The target is GlcNAc-PI de-N-acetylase from Chloroflexota.

Target sequence: MGNSLTEIRLLAVFAHPDDEVFRCGGTLALLAHRGVHVHVLTFTRGQAGSCGDPPLCTPEELPVVRESELRCACAALRLEPPRLLDYADSRLADADPEQITAQIMTIVNEIHPQVLLSFGPDGLSGHSNHIAVGQCAAQAYARAVEIAALYTIAVPRTLAKQLEMRQVRPVPDERISLQVDISATWEAKQAAMACHATQRAATPLMNAPDERQRLFFGREYFVCAACRKPELDFMPKILKEYCL

Starting minibinder: MKKDKLLSIPEIIEEAWELEKEYAKTGKLNYKRIREVLKYINPKLISIFGDAVAAIGKIDDKEEFKKKFGVK

Folding the sequences together gives this model.
């Protein structure tokens, strides 16, 4: 790949620390390995999340700890240092959509990404913060005409049914535009998951045998929600050799 | 939380430097070692380790590395 890959940029827009890992972290690491500058914007410090079991910190300490966990995870995936905002975890979905969109536009105007990545209309899990962030990312895409494509993280209906994933709002299989085998970055993804130490007890699958973990997390799925400049959409081009 | 087995900041930085040395030889991060080291890091100090890992491949001098990520 040529010398211009260092100017290829993706902005991922998420609600909570750890959103960057479980359903997209292997792919983000693949992109970073191929020279994409991957930036993460996360709106909350995950203040309503777990402190661990047994607790690793107090609830008052959790926002600082989760910022540290997010920075660790992004480093393991070789992403750019994350940008973390101070929206209240319990209040993000109630925030003015224009304010959320403006925060995204601030980062868009700073880094000029070709690809924007966030949540789809169902928020992956139906979480109201995910839905709010995803809607505002779509608004930012509509306003920033220089962005070539908008992708959303997804779980296909067939996978969700096969694995009995009841807390996921899956998308129809035909909506999946990229199915990425992340075997090459699996260990990077595992290291990034390990950075989120406070959330480990809430994700028991992280303690399962490696083969079971791969069943749930070894492939990552995306919907190309919109594309206005296909020639600048690097996602299918860079990910071609990892797609099924 | 098991604080009696946790790494001190100098030990965290030394672990990150060992990863840099291996990276310099192989061109690859040793992710299994990263996961192992994480077991012994106070969660409040994870960013120090994360920042040091992010610098792997960018700072190849031990004293410069330790100076950048040393005592807070």
């Amino acid at each position: 790949m040529g010398n211009s890959l260092t100017e290829i940029r993706l902005l991922a827009v998420f609600a909570h620390p750890d959103d960057e890992v479980f359903r997209c972290g292997g792919t983000l690491a693949l992109l970073a390995h191929r020279g994409v500058h991957v930036h993460v914007l996360t709106f909350t410090r995950g203040q309503a999340g777990s402190c661990g079991d047994p607790p690793l910190c107090t609830p008052e300490e959790l926002p600082v700890v989760r910022e540290s966990e997010l920075r660790c995870a992004c480093a393991a995936l070789r992403l750019e240092p994350p940008r973390l905002l101070d929206y209240a975890d319990s209040r993000l979905a109630d925030a003015d959509p224009e304010q959320i969109t403006a925060q995204i536009m601030t980062i868009v105007n700073e880094i000029h990404p070709q690809v924007l990545l966030s949540f789809g209309p169902d928020g992956l899990s139906g979480h109201s913060n995910h839905i709010a962030v995803g809607q505002c990312a779509a608004q930012a895409y509509a306003r920033a005409v220089e962005i070539a494509a908008l992708y959303t993280i997804a779980v296909p209906r067939t996978l969700a049914k096969q694995l009995e994933m009841r807390q996921v709002r899956p998308v129809p299989d035909e909506r999946i535009s990229l199915q990425v085998d992340i075997s090459a970055t699996w260990e990077a993804k595992q290291a990034a998951m390990a950075c989120h130490a406070t959330q480990r007890a809430a994700t028991p699958l992280m303690n399962a045998p490696d083969e079971r973990q791969r069943l749930f997390f070894g492939r990552e799925y995306f919907v190309c929600a919109a594309c206005r400049k296909p020639e600048l959409d690097f996602m299918p081009k860079i990910l071609k050799e990892y797609c099924l | 939380m098991k604080k009696d087995k946790l790494l001190s900041i100098p030990e965290i930085i030394e672990e990150a430097w060992e990863l840099e040395k291996e990276y310099a030889k192989t061109g690859k991060l040793n992710y299994k070692r990263i996961r192992e080291v994480l077991k012994y890091i106070n969660p409040k100090l994870i960013s120090i380790f994360g920042d040091a890992v992010a610098a792997i491949g960018k700072i190849d001098d031990k004293e410069e590395f330790k100076k950048k990520f040393g005592v807070k």

All structures and binding outcomes here are computed predictions, not measurements.

## Variant 1

Does p.Val53Pro gain or lose affinity for the target?

Result: It is predicted to lose a great deal. Val53, in the binder's third helix, rests against target Ala75 and makes a backbone hydrogen bond to target Arg78. With proline, no reliable complex emerges. Its ring may distort the helix and misplace these contacts.

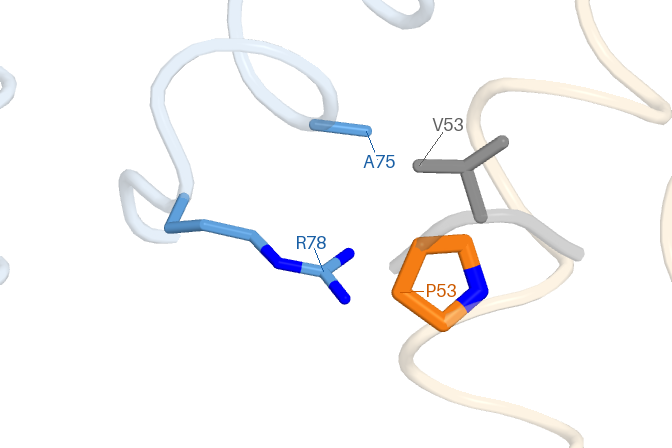
The p.Val53Pro change near target Ala75 and Arg78, with the old side chain gray, the new one orange and target residues blue. Only one of the repeated predictions is pictured each time, with dashes for its possible hydrogen bonds; the description keeps to bonds found in a majority of the models.

## Variant 2

What happens to binding with p.Val53Ala?

Result: Predicted binding gets much weaker, and the binder's placement is uncertain. Alanine suits helices and can still form backbone hydrogen bonds, so both substitutions may suffer from losing valine's branched, nonpolar shape.

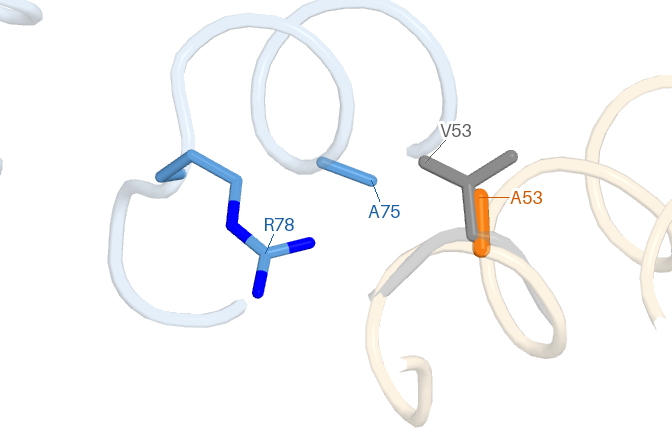
The p.Val53Ala change near target Ala75 and Arg78.

## Variant 3

Evaluate p.Asp51Tyr: better binder, worse or equivalent?

Result: A far worse binder in the prediction, with no dependable docking. Asp51, in the third helix, forms a salt bridge with target Arg71. Tyrosine removes the negative charge and adds bulk, either of which could be responsible.

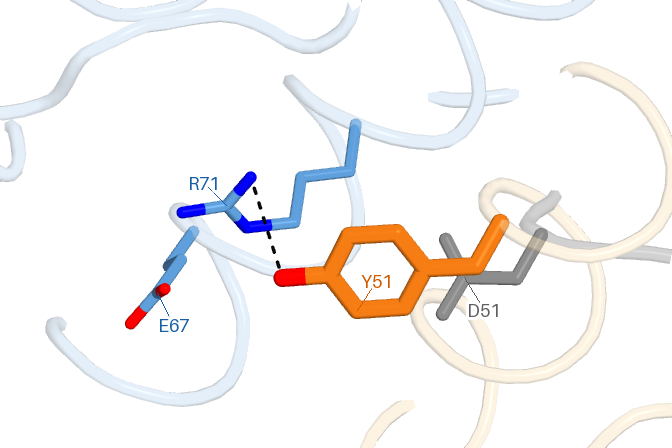
The p.Asp51Tyr change near target Glu67 and Arg71.

## Variant 4

Do p.Tyr31Gln, p.Arg35Gln, p.Ser47Tyr and p.Ala54Asp together make the association less stable?

Result: Yes, the modelled association is far less stable, and its geometry is unresolved. In the starting binder's second helix, Tyr31 hydrogen-bonds to the target's Ala76 backbone, and Arg35 to its Gln190. In the third, Ser47 bonds to target Ser68, while Ala54 only grazes the surface. No single change can be blamed.

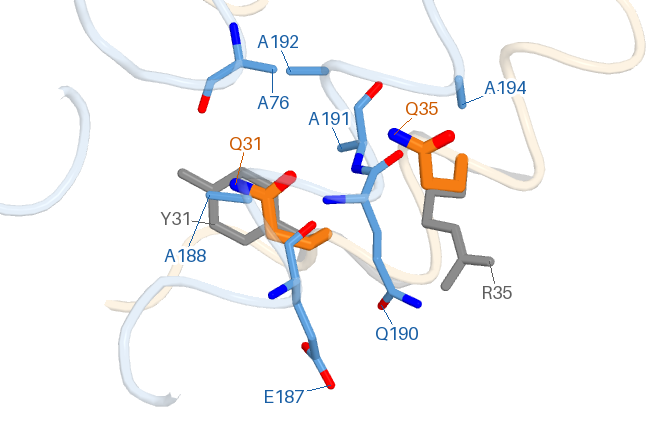
The p.Tyr31Gln and p.Arg35Gln changes, laid onto the earlier design's pose, near target Ala76, Glu187, Gln190 and Ala191.

## Variant 5

True or false: combining p.Ala24Asp, p.Tyr31Glu, p.Ser47Asn and p.Lys58Gly weakens binding.

Result: True, predicted binding is much weaker, without a trustworthy complex. Binder Ala24 and Lys58 have no lasting target contacts, so suspicion falls on positions 31 and 47, though this variant cannot separate them.

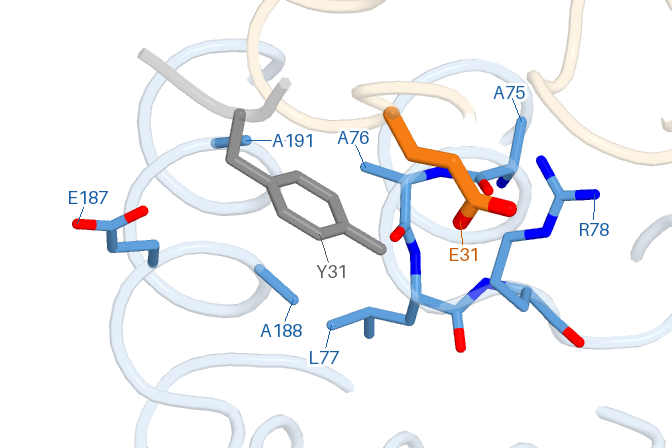
The p.Tyr31Glu change, laid onto the earlier design's pose, near target Ala76, Arg78, Glu187 and Ala191.

## Variant 6

Does p.Tyr31Glu alone gain or lose affinity?

Result: Predicted affinity falls sharply, and the binder finds no convincing position. Besides its hydrogen bond, Tyr31 lies against target Ala76, Glu187, Ala188 and Ala191. An aromatic ring likely covers this alanine-rich patch far better than glutamate, which would also bring a like charge near Glu187.

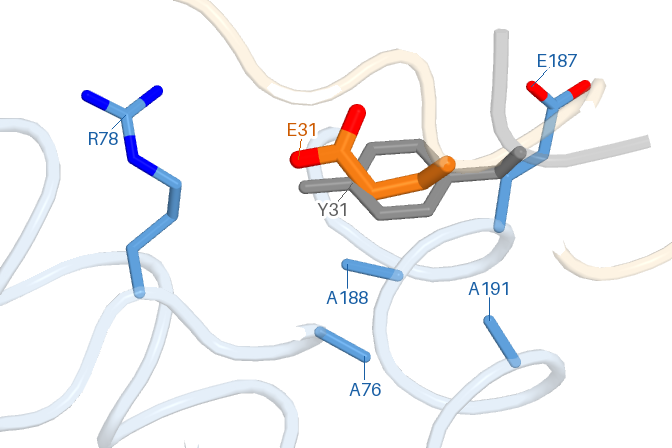
The p.Tyr31Glu change near target Ala76, Glu187, Ala188 and Ala191.

## Variant 7

What happens to binding if we go with p.Ile46Phe?

Result: It is predicted to improve. Ile46, in the third helix, touches target Ser68, Glu69 and Cys72. Phenylalanine keeps the latter two and reaches Cys195 and Ala197, plausibly filling the space between two target helices. Binder residues 43, 44, 46 and 47 also gain backbone hydrogen bonds to Ser68, although Val53 loses contact with target Ala75. This becomes the working design.

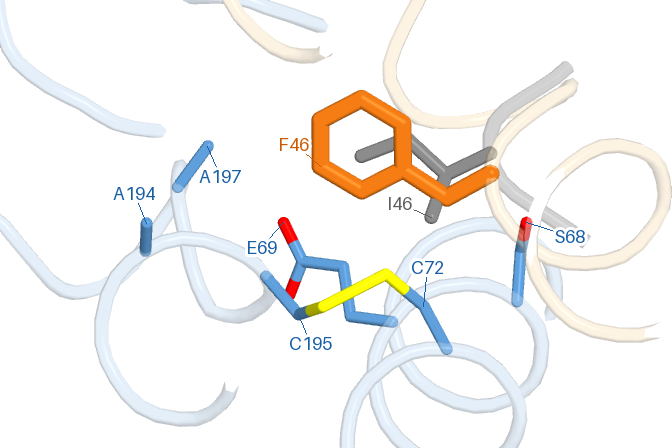
The p.Ile46Phe change near target Ser68, Glu69, Cys72, Cys195 and Ala197.

## Variant 8

Evaluate p.Tyr31His, p.Arg35Gly, p.Lys44Leu and p.Phe46Trp together: better, worse or equivalent?

Result: Far worse than the working design by prediction, with no credible bound arrangement. The ring at binder position 31 shrinks, the one at 46 grows, and glycine may loosen the second helix. Any of these could matter, as could the leucine.

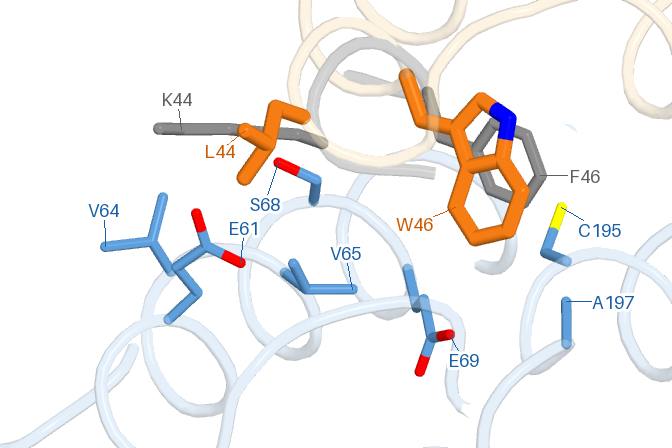
The p.Phe46Trp and p.Lys44Leu changes near target Glu61, Val65, Ser68, Glu69 and Cys195.

## Variant 9

Does p.Arg33Tyr make the association less stable?

Result: No, computed stability is about the same. Neither side chain at this second-helix position engages the target steadily, which probably explains the indifference. The working design keeps Arg33.

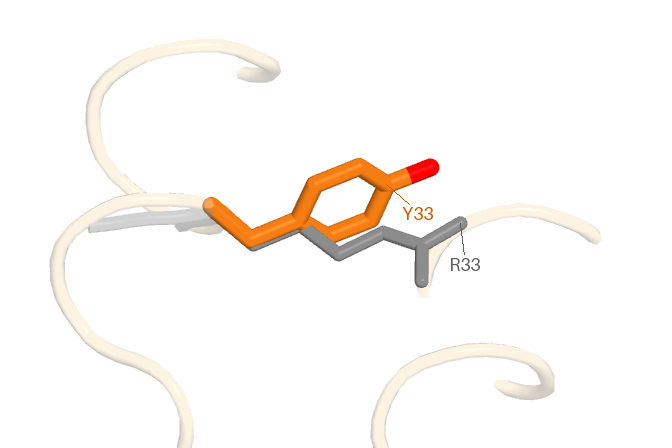
The p.Arg33Tyr change, with no target residue close enough to draw.

## Variant 10

True or false: p.Ala54Tyr makes a weaker binder.

Result: False; predicted binding barely shifts. Binder Ala54 brushes target Ala75 and Arg78, whereas tyrosine hydrogen-bonds to Glu80 and leans on Pro81. Binder Lys58 also comes near the like-charged target Arg78, perhaps offsetting the new contacts. The change is not kept.

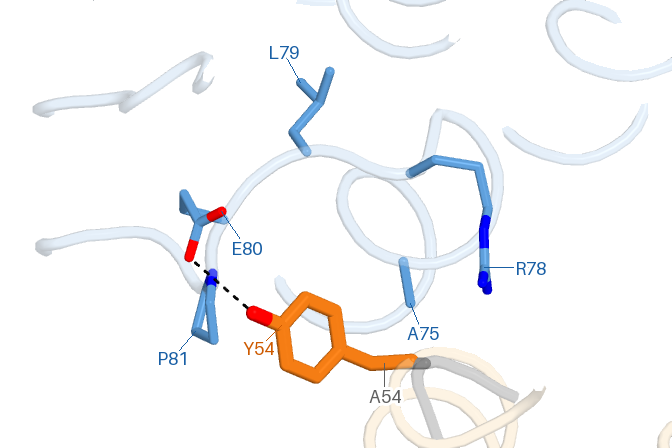
The p.Ala54Tyr change near target Ala75, Arg78, Glu80 and Pro81.

## Variant 11

Does the variant with p.Ile34Tyr, p.Arg35Leu, p.Pro43Thr and p.Ala54Trp gain or lose affinity?

Result: It loses heavily in the prediction, leaving the docking in doubt. Binder Pro43, in the third helix, contacts target Leu56 and Ser68, while Ile34 skims target Ala191. Losing the proline or crowding the interface with larger rings could explain this, but neither is isolated.

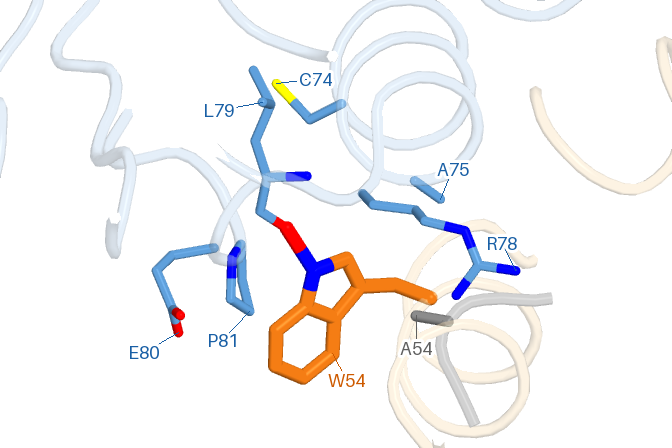
The p.Ala54Trp change near target Ala75, Arg78, Glu80 and Pro81.

## Variant 12

What happens to binding with p.Arg35Leu by itself?

Result: Predicted binding is roughly unchanged. Leucine gives up the hydrogen bond to target Gln190 but still lies against Gln190 and Ala191, while binder Leu38 loses contact with target Cys72. The hydrogen bond appears dispensable, and this change alone does not account for the previous loss. Arg35 stays.

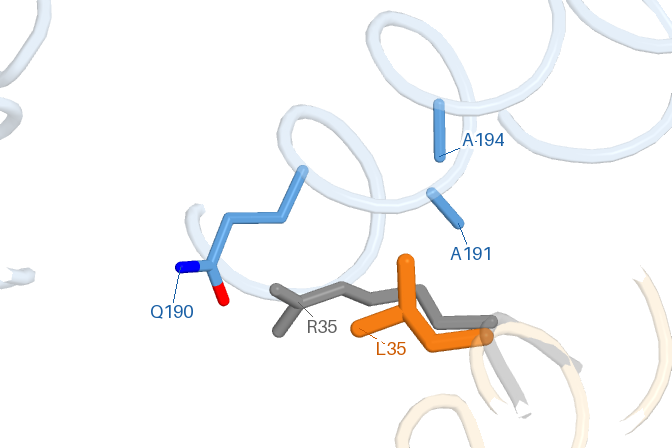
The p.Arg35Leu change near target Gln190, Ala191 and Ala194.

## Variant 13

Evaluate p.Tyr31Lys, p.Pro43Met, p.Val53Ile and p.Ile56Arg together: better, worse or equivalent?

Result: A much worse predicted binder, with no settled placement. All four original residues contact the target, including loop residue Ile56, whose backbone bonds to target Arg78. Positions 31 and 53 have already proved sensitive, but the blame cannot be divided.

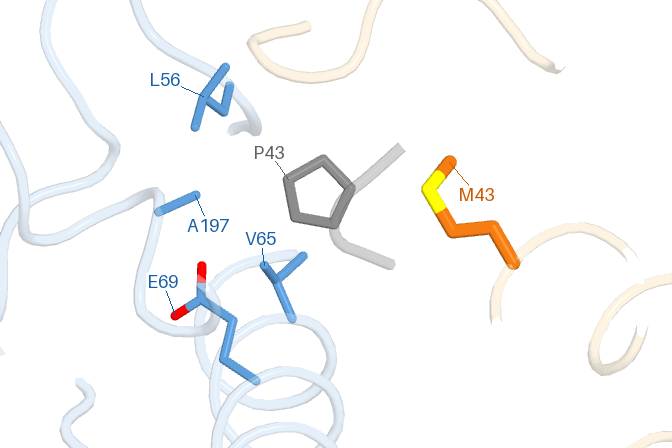
The p.Pro43Met change, laid onto the earlier design's pose, near target Leu56, Val65, Glu69 and Ala197.

## Variant 14

Does p.Pro43Phe make the association less stable?

Result: Yes, much less stable in the model, which yields no reliable complex. Binder Pro43 nestles against target Leu56 and makes a backbone hydrogen bond to Ser68. Its compact, rigid ring may position the helix in a way other side chains cannot, consistent with the threonine and methionine variants.

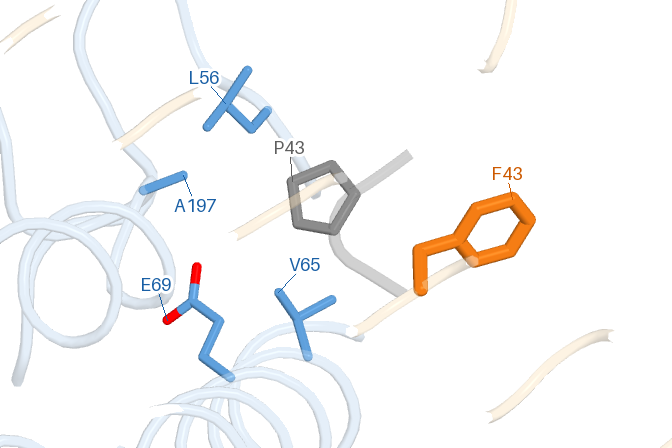
The p.Pro43Phe change, laid onto the earlier design's pose, near target Leu56, Val65, Glu69 and Ala197.

## Variant 15

True or false: p.Lys44Asn weakens binding.

Result: False; predicted binding hardly moves. In the working design, binder Lys44 holds target Ser68 through its backbone, and asparagine does the same, so the side chain seems secondary. Lys44 is retained.

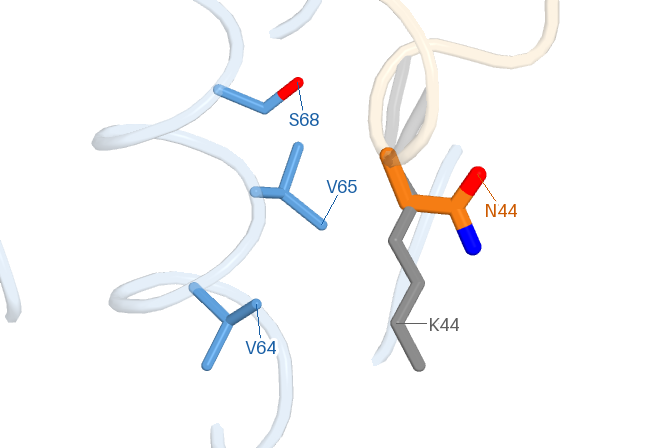
The p.Lys44Asn change near target Val64, Val65 and Ser68.

## Variant 16

Does combining p.Leu29Thr, p.Leu38Ala, p.Pro43Ala and p.Phe46Ile gain or lose affinity?

Result: Predicted affinity drops steeply, and no clear binding mode remains. Binder Leu29 touches target Arg78, and Leu38 covers target Cys72, Ala194 and Cys195. Both lose nonpolar bulk, while Pro43 is replaced and position 46 reverts. The starting design docks with Ile46, so that reversal is unlikely to be the whole cause.

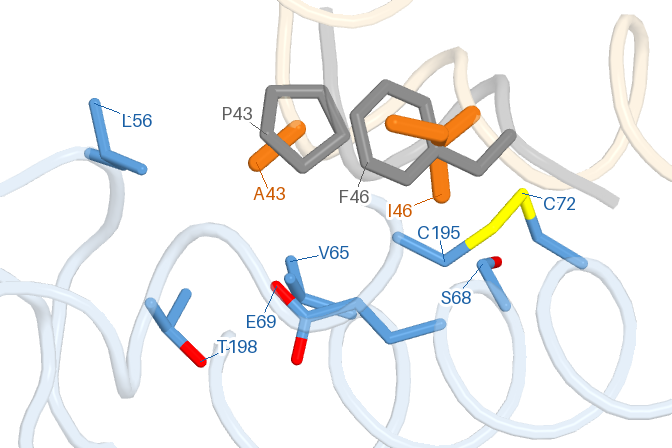
The p.Phe46Ile and p.Pro43Ala changes near target Leu56, Ser68, Glu69, Cys72 and Cys195.

## Variant 17

What happens to binding if we go with p.Lys5Arg, p.Ser8Thr, p.Arg33Tyr and p.Ser47Gly?

Result: It improves in the prediction, and all four changes enter the working design. Binder positions 5, 8 and 33 make no steady target contact before or after. Ser47 hydrogen-bonds to target Ser68 and presses against Ser68 and Arg71. Glycine bonds to both through its backbone, including a backbone-to-backbone bond with Ser68. Removing the side chain may let the helices sit closer, although this change is not tested alone.

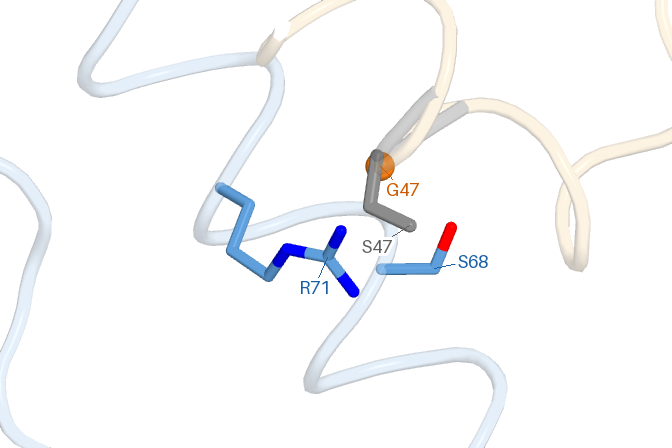
The p.Ser47Gly change near target Ser68 and Arg71.

## What the target favors

The best design carries p.Lys5Arg, p.Ser8Thr, p.Arg33Tyr, p.Ile46Phe and p.Ser47Gly. It is predicted to bind far better than the start, with a confidently modelled interface.

Final minibinder: MKKDRLLTIPEIIEEAWELEKEYAKTGKLNYKYIREVLKYINPKLFGIFGDAVAAIGKIDDKEEFKKKFGVK

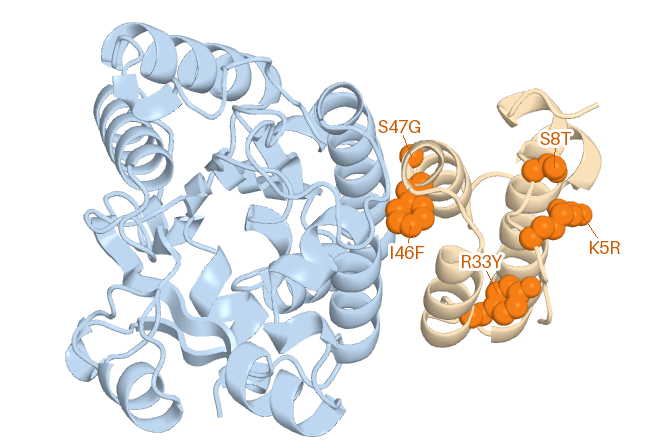
The final complex, with the target pale blue, the binder pale orange and side chains that differ from the start as orange spheres.

The predictions favor two aromatic anchors on the binder: Tyr31 on the target's Ala76, Ala188 and Ala191 patch, and Phe46 reaching from its Cys72 to Cys195 and Ala197. They also favor compact Pro43 beside target Leu56, acidic Asp51 opposite target Arg71, and branched Val53 by target Ala75 and Arg78. Backbone hydrogen bonds to target Ser68 accompany both improvements, and glycine at binder position 47 probably helps. Leu29, Leu38 and Ile56 add contacts, though their individual worth is untested.

Binder positions 33, 35, 44 and 54 each tolerate the single substitution tried, without predicted gain. The predictions argue against glutamate at 31, bulky phenylalanine at 43, tyrosine at 51, and proline or alanine at 53, as well as against replacing several contact residues at once.